Side-chain swaps in a minibinder designed against elongation factor 1-beta

Target, elongation factor 1-beta from Artemia salina: ANIDLKAEKGQEQLNELLANKSYLQGYEPSQEDVAAFNQLNKAPSDKFPYLLRWYKHISSFSDAEKKGFPGIPTSASKEEDDDVDLFGSDEEDEEAEKIKAERMKAYSDKKSKKPAIVAKSSVILDIKPWDDETDMAEMEKLVRSVQMDGLVWGAAKLIPLAYGIKKLSIMCVVEDDKVSIDELQEKISEFEDFVQSVDIAAFNKV

Starting binder, 76 residues: DDELEEILEDLGFEYQVLESEDIKMFMVDFGGYDFFVYLENGNLLVEIVYPYDDDWPIAQRDLEAKLRQRLEELEQ

Backbone model:
């Protein structure tokens, strides 16, 4: 894609693409992720939360790991020599596996030091459009643009209802003391051109 | 969905099920974090719930790798 990631508009476009994806292409990291990461060159503003999430995720891979992602690199220059030879050897795979095994063991220790749990609830909202001509991708974008302290949006699916009409089923997690579900429903209902109704499909305390 | 839950049980993960008539997803406690875990068109998706520090991406990668490996084993 010809998105200019040095411009704020390009970052906004990529943020929208990443709202329900972890990677730019498919379900695995690829050279497209590497190319976009390198073009950004720095962490984006938190007003682009999905882009920031993606940026931090891609940043966690080493340069060697990124070179191993599938796809055709879009880097301008051919990489010289040293890192290819060093990382082209299977000797590095043994050390990487040892480091991974040490992290897995350490996760048990970190779990006991997890920050104190505040009361939270998991919620699935069913959001229905007025008709089959409603742009459901735009609806999801608008729903995800609702920000409240203590609200985290999760997965969403379009669920067929009848006659070409689909509903948006979207999960979130809310901090019970910070987020009113009634207020959240009201905020979503304010997108009157898109949203006919907002119903709670599931609610579980976590 | 049932396959993913069996994998979570076999690996000994703590998790909660969030479901409606139309959608079933998991919230998995791994590496000191909570992750949303689900399948989309048969493909694994893992997303951080609360990124309270800068270490969650590595934990996400490790969780993805463990789950993806087991899902691929079931496909053989």
């Amino acid at each position: 894609a010809n998105i200019d990631l040095k411009a704020e508009k390009g970052q906004e476009q990529l943020n929208e693409l990443l709202a329900n994806k972890s990677y730019l292409q498919g379900y695995e990291p690829s050279q497209e992720d590497v190319a976009a990461f390198n073009q950004l060159n720095k962490a984006p503003s938190d007003k682009f939360p999905y882009l920031l999430r993606w940026y931090k995720h891609i940043s966690s891979f080493s340069d060697a790991e990124k070179k191993g992602f599938p796809g055709i690199p879009t880097s301008a220059s051919k990489e010289e020599d040293d890192d290819v030879d060093l990382f082209g050897s299977d000797e590095e795979d043994e050390e990487a596996e040892k480091i991974k095994a040490e992290r897995m063991k350490a996760y048990s220790d970190k779990k006991s030091k997890k920050p104190a749990i505040v009361a939270k609830s998991s919620v699935i909202l069913d959001i229905k459009p007025w008709d089959d001509e409603t742009d459901m991708a735009e609806m999801e974008k608008l729903v995800r643009s609702v920000q409240m302290d203590g609200l985290v949006w999760g997965a969403a699916k379009l669920i067929p209802l009848a006659y070409g009409i689909k509903k948006l089923s979207i999960m979130c997690v809310v901090e019970d003391d910070k987020v009113s579900i009634d207020e959240l429903q009201e905020k979503i209902s304010e997108f009157e051109d898109f949203v006919q109704s907002v119903d709670i499909a599931a609610f579980n305390k976590v | 969905d049932d396959e993913l839950e069996e994998i979570l049980e076999d690996l000994g993960f703590e998790y909660q099920v969030l479901e409606s008539e139309d959608i079933k997803m998991f919230m998995v406690d791994f590496g000191g974090y909570d992750f949303f875990v689900y399948l989309e068109n048969g493909n694994l998706l893992v997303e951080i719930v609360y990124p309270y520090d800068d270490d969650w991406p590595i934990a996400q990668r490790d969780l993805e790798a463990k789950l993806r490996q087991r899902l691929e084993e079931l496909e053989q």

The site spans two kinds of target surface. A largely nonpolar strand face, including Ile124, Val152, Ala155, Met171 and Val173, receives side chains from the binder's strands and loops. A more polar, mostly helical region, including the target's His57, Glu65, Arg103 and Tyr107, meets the binder's second helix. Several target lysines pair with acidic binder residues.

All structures and effects described here come from computational prediction and assessment of the interface, not from measurement. Each round applies one or two swaps to the best design so far, the incumbent.

Round 1. For the Met27Phe and Tyr52Leu variant, predicted binding is about the same as for the starting design. On the binder's second strand, Phe27 keeps the methionine's contact with target Val206 and also reaches Val173. At loop position 52, leucine loses the tyrosine's contact with target Pro115. The gain and loss may cancel, or both may matter little. Neither swap is kept.

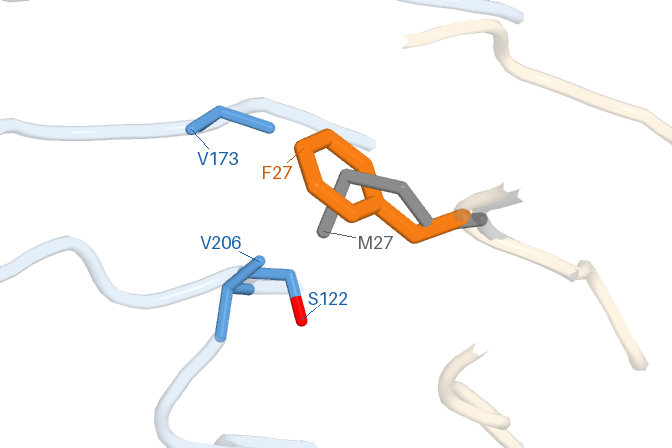
Met27Phe beside target Ser122, Val173 and Val206, with the old side chain in gray, the new one in orange and target residues in blue. Here and below, any dashes link polar atoms that lie close in one sampled model; the text follows the consensus of the predictions, so the two can differ.

Round 2. The modeled complex suggests that Gly32Tyr with Ile58Met loosens binding relative to the incumbent. The loop glycine only grazes target Lys110, Lys111 and Lys114, whereas tyrosine lies against all three and Pro115, and forms a backbone hydrogen bond with target Tyr107. In the second helix, Met58 adds target Ser60 to the existing Arg103 contact. Binder Glu14, however, loses its salt bridge to target Lys111, so the extra packing may come at the expense of more useful interactions. Both swaps are dropped.

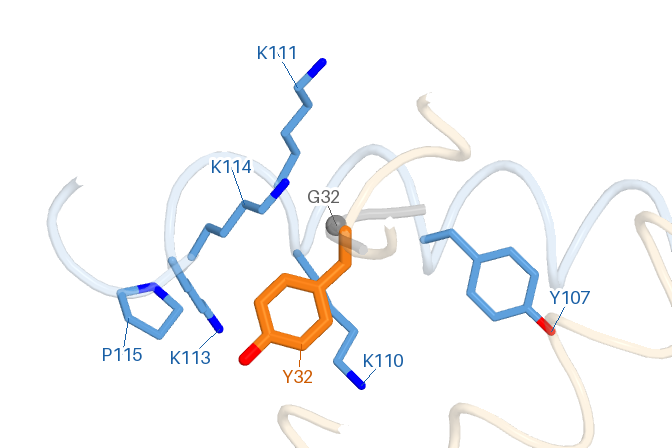
Gly32Tyr with target Tyr107, Lys110, Lys111, Lys114 and Pro115.

Round 3. The binder bearing Tyr50Thr is predicted to engage the target about as tightly as the incumbent does. The loop tyrosine touches target Lys120, Val152, Val173 and Glu175 and hydrogen-bonds to the Gly150 backbone, while threonine merely brushes Lys120. The ring thus appears dispensable, perhaps because hydrogen bonds gained elsewhere compensate. The incumbent stands.

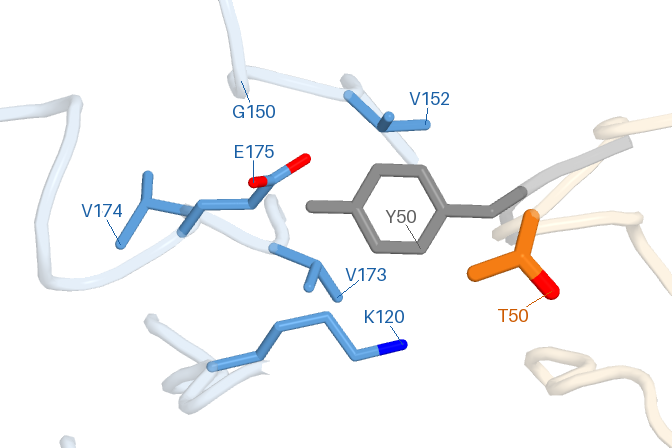
Tyr50Thr with target Lys120, Gly150, Val152, Val173 and Glu175.

Round 4. Predicted affinity after Leu39Trp and Val49Ile is essentially unchanged. In the binder loop, isoleucine's extra carbon turns a glancing approach to target Val152 and Val173 into nonpolar packing. On the third strand, Leu39 has no consistent partner, and tryptophan only skims target Lys157. The added bulk brings no evident net benefit, and the pair is discarded.

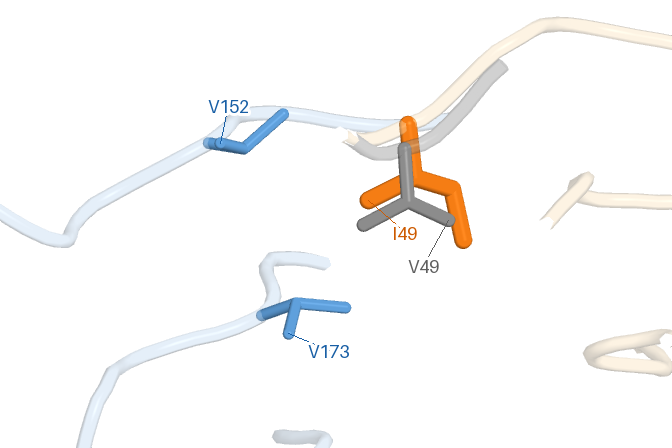
Val49Ile with target Val152 and Val173.

Round 5. Introducing Glu47Gln and Tyr50Pro gives a slight improvement in predicted binding. Of the tyrosine's contacts, proline retains only target Val152, though its ring may stiffen the loop. On the fourth strand, Glu47 is marginally in touch with target Arg53, and the neutral glutamine also lightly approaches Ala19, Gly154 and Ala155. These contacts do not clearly explain the gain, and neither swap can be credited alone. Both enter the new incumbent.

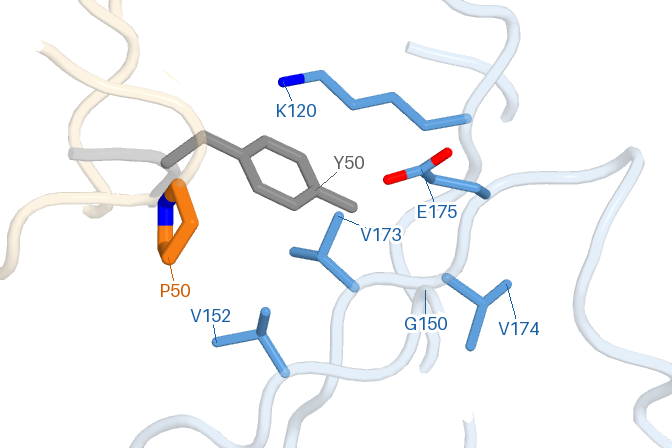
Tyr50Pro with target Lys120, Gly150, Val152, Val173 and Glu175.

Round 6. For the Ile23Leu and Leu45Ile variant, the modeled interface binds worse. Loop residue Ile23 rests against target Ile124 and Lys157; leucine keeps Ile124 but trades Lys157 for Ala155, Ser169 and Ile170. On the fourth strand, position 45 touches target Tyr27 with either side chain. Both swaps preserve size and nonpolar character, which suggests that branching matters at one or both positions. Neither is retained.

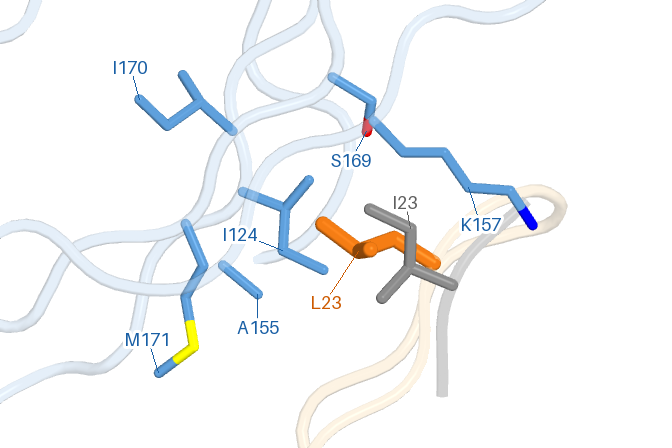
Ile23Leu with target Ile124, Ala155, Lys157, Ser169 and Ile170.

Round 7. The modeled complex suggests that Glu40Asp tightens binding relative to the incumbent. The third-strand glutamate makes only a faint contact with target Tyr27, whereas aspartate sits against target Lys157 and forms a salt bridge with it. Since the charge is the same, the likely advantage is where the shorter side chain places its carboxylate. Nearby, binder Leu45 shifts from target Tyr27 to Asn20. Asp40 is carried forward.

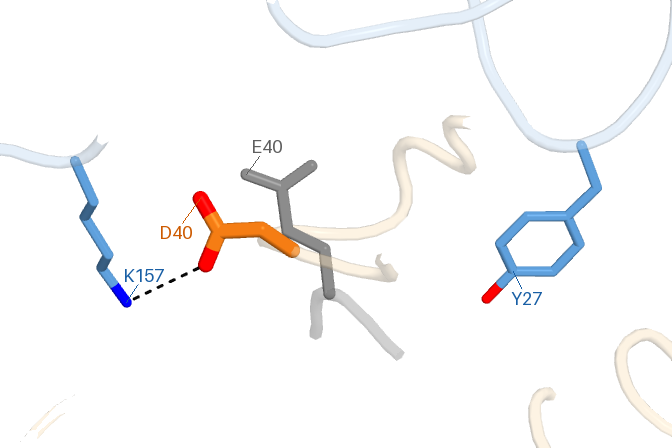
Glu40Asp with target Tyr27 and Lys157.

Round 8. The binder bearing Ile23His is predicted to engage the target less tightly than the incumbent does. In the incumbent, Ile23 now contacts target Ser169. Histidine hydrogen-bonds to that serine and also touches target Ile124 and Lys157, while binder Tyr33 loses its hydrogen bond to target Lys110. Together with round 6, this suggests that isoleucine's shape suits the loop better than side chains that reach more neighbors. Ile23 stays.

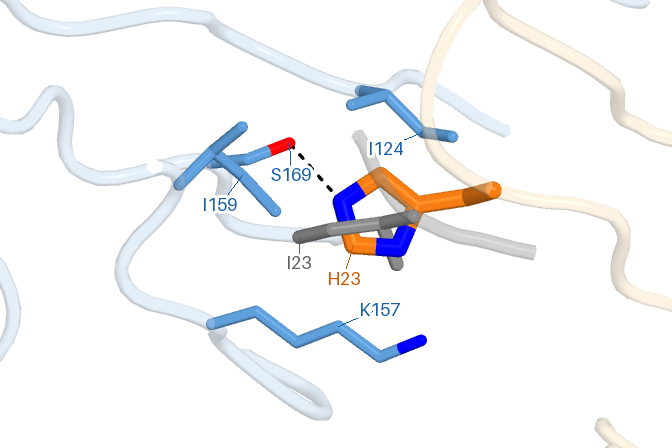
Ile23His with target Ile124, Lys157, Ile159 and Ser169.

Round 9. Computed affinity after Ile48Val is improved. At this stage neither side chain at this fourth-strand position has a lasting contact with the target, and no new contact appears elsewhere, so the contacts do not explain the result. An indirect effect on the binder's own packing is possible. Val48 joins the incumbent.

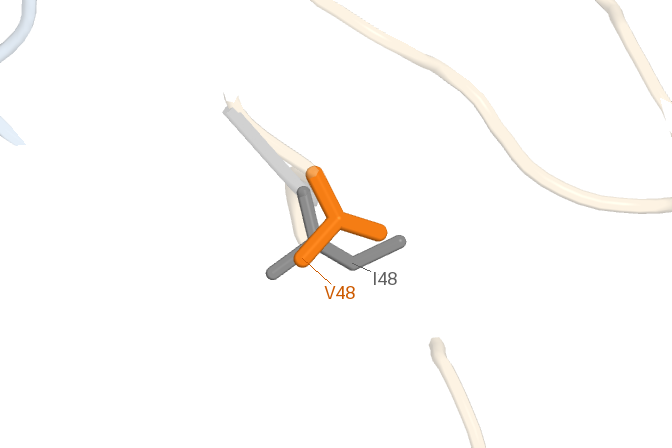
Ile48Val, with no target residue near enough to be drawn.

Round 10. Introducing Arg61Ser and Leu71Trp, both in the second helix, gives a large decline in predicted binding. Arg61 lies against target His57 and Phe61, hydrogen-bonds to the Ser60 backbone and forms a salt bridge with Glu65. The short, uncharged serine offers only a hydrogen bond to His57. At binder position 71, tryptophan loses the leucine's contact with target Tyr27. Loss of the arginine network is a plausible main cause, although the swaps are not tested separately. Both are rejected.

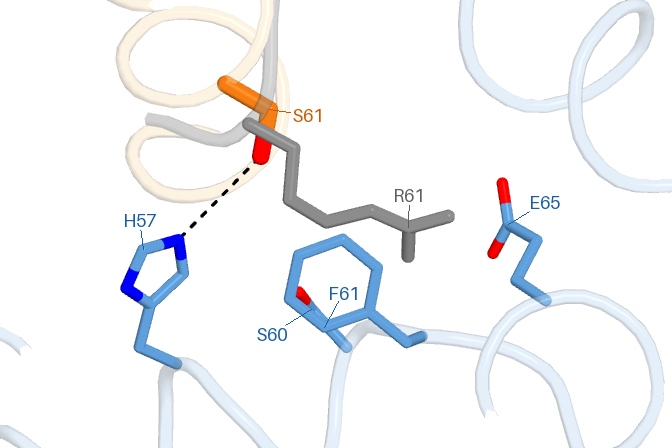
Arg61Ser with target His57, Ser60, Phe61 and Glu65.

Round 11. For the Leu18Ala and Leu44Tyr variant, the modeled interface binds better. On the fourth strand, Tyr44 preserves the leucine's backbone hydrogen bond with target Ser22 and its contact with Tyr27, and extends the packing to target Ser22 and Tyr23. On the first strand, alanine largely withdraws from the patch that Leu18 covers: target Ser122, Ile124, Ala202, Phe203 and Asn204. Binder Ser20 meanwhile gains contact with target Ile124. Both swaps are carried forward.

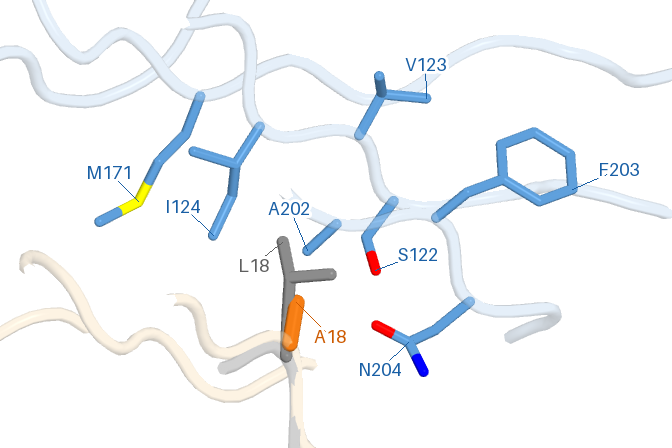
Leu18Ala with target Ser122, Ile124, Ala202, Phe203 and Asn204.

Round 12. The modeled complex suggests that the reversion Tyr44Leu loosens binding relative to the incumbent. The backbone hydrogen bond with target Ser22 and the Tyr27 contact survive, but the packing against target Ser22 and Tyr23 disappears. Because binder Ala18 remains, this round isolates a contribution from Tyr44, probably from its broad ring covering more of the target loop. Tyr44 stays.

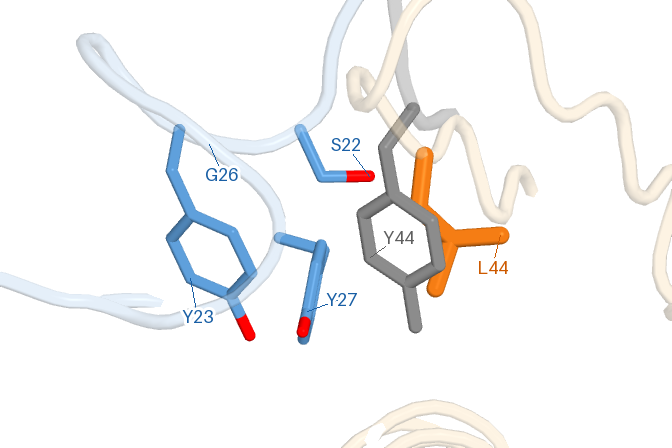
Tyr44Leu with target Ser22, Tyr23, Gly26 and Tyr27.

Round 13. The binder bearing Glu19Phe is predicted to engage the target far less tightly than the incumbent does. The first-strand glutamate only grazes target Ile124, Ala202 and Asn204, and phenylalanine likewise grazes the first two, so direct contacts do not account for so large a drop. Neighboring binder Ser20 loses its hold on target Ile124 and Ala201, which may mean that replacing a charge with a bulky ring displaces this stretch of the binder. The swap is dropped.

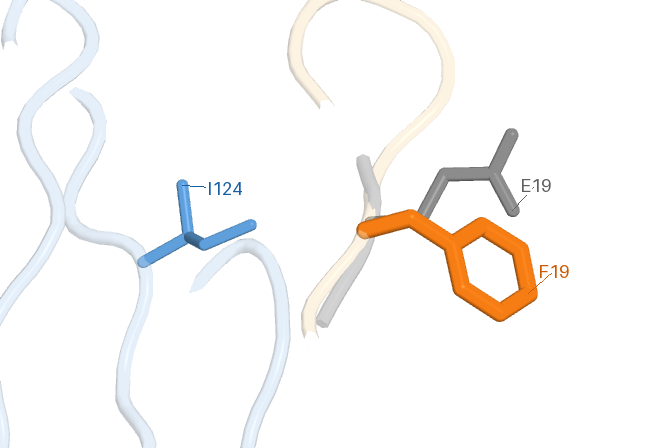
Glu19Phe with target Ile124.

Round 14. Predicted affinity after Phe36Met and Tyr38Met is about the same. Both third-strand rings lie on target Ala155 and Met171, and Phe36 also covers target Gly154. After the swaps, Met36 touches target Gly154 and Val173, and Met38 touches target Ala155. Flexible nonpolar chains appear able to cover this face about as well as aromatic rings. The incumbent is retained.

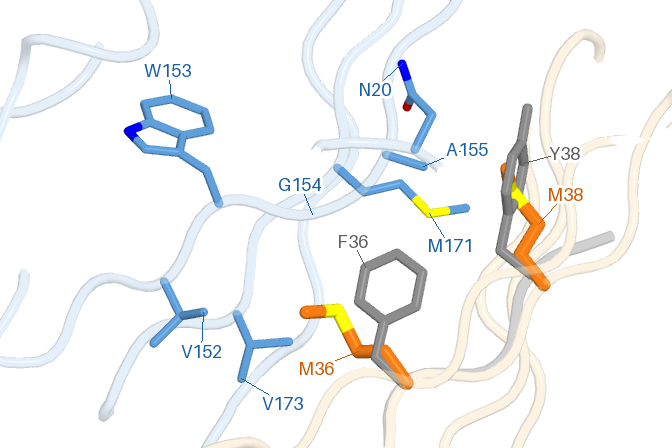
Phe36Met and Tyr38Met with target Gly154, Ala155, Met171 and Val173.

Round 15. Introducing Pro57Gln and Arg68Asn gives a decline in predicted binding. Both lie in the second helix, where Gln57 keeps the proline's contacts with target His57 and Ser60. Asn68 gives up the arginine's packing and salt bridge with target Glu28 for a hydrogen bond to the target's Tyr27 backbone. The lost charge pair is a likely contributor, though removing proline may also alter the start of the helix. Neither swap is kept.

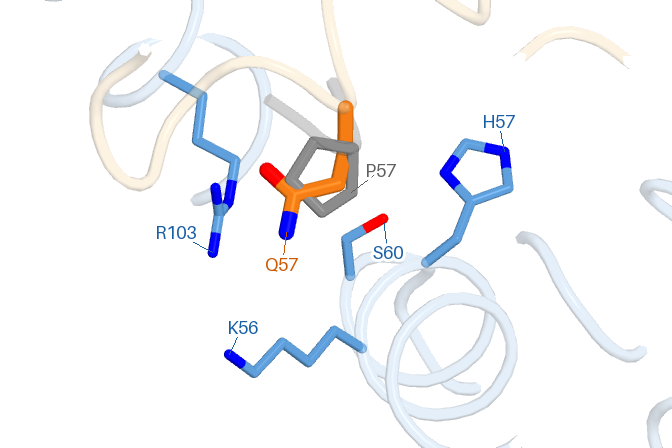
Pro57Gln with target Lys56, His57, Ser60 and Arg103.

The best design is the incumbent established in round 11. It carries Leu18Ala, Glu40Asp, Leu44Tyr, Glu47Gln, Ile48Val and Tyr50Pro, has a confidently modeled interface, and is predicted to bind far better than the starting design.

Final binder: DDELEEILEDLGFEYQVAESEDIKMFMVDFGGYDFFVYLDNGNYLVQVVPPYDDDWPIAQRDLEAKLRQRLEELEQ

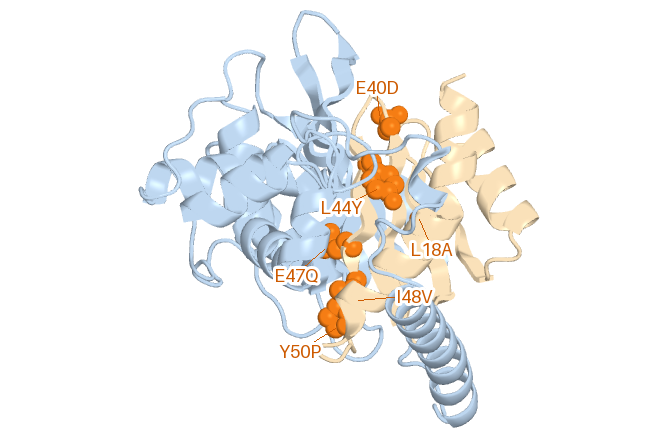
The final complex, with the target in pale blue, the binder in pale orange and the side chains that differ from the start as orange spheres.

For this target, the predictions favor nonpolar coverage of the strand face combined with well-placed charges. Binder positions 23, 25, 27, 36, 38 and 49 supply the coverage. Isoleucine is preferred at 23, while 36 and 38 accept either their aromatic rings or a pair of methionines. Single swaps support a short acid at 40 facing target Lys157, tyrosine at 44 against target Ser22, Tyr23 and Tyr27, and, for unclear reasons, valine at 48. Large side chains appear unnecessary at 18 and 50.

In the second helix, the predictions favor long basic side chains at 61 and 68, opposite target Glu65 and Glu28, although that evidence comes from paired swaps. Binder Trp56, against target Arg53 and His57, and binder Asp62, paired with target Arg103, also form part of this interface but are untested. The changes most to be avoided are phenylalanine at 19 and the Arg61Ser and Leu71Trp pair. Histidine at 23 and the Gly32Tyr and Ile58Met pair are also disfavored, even though they touch more of the target.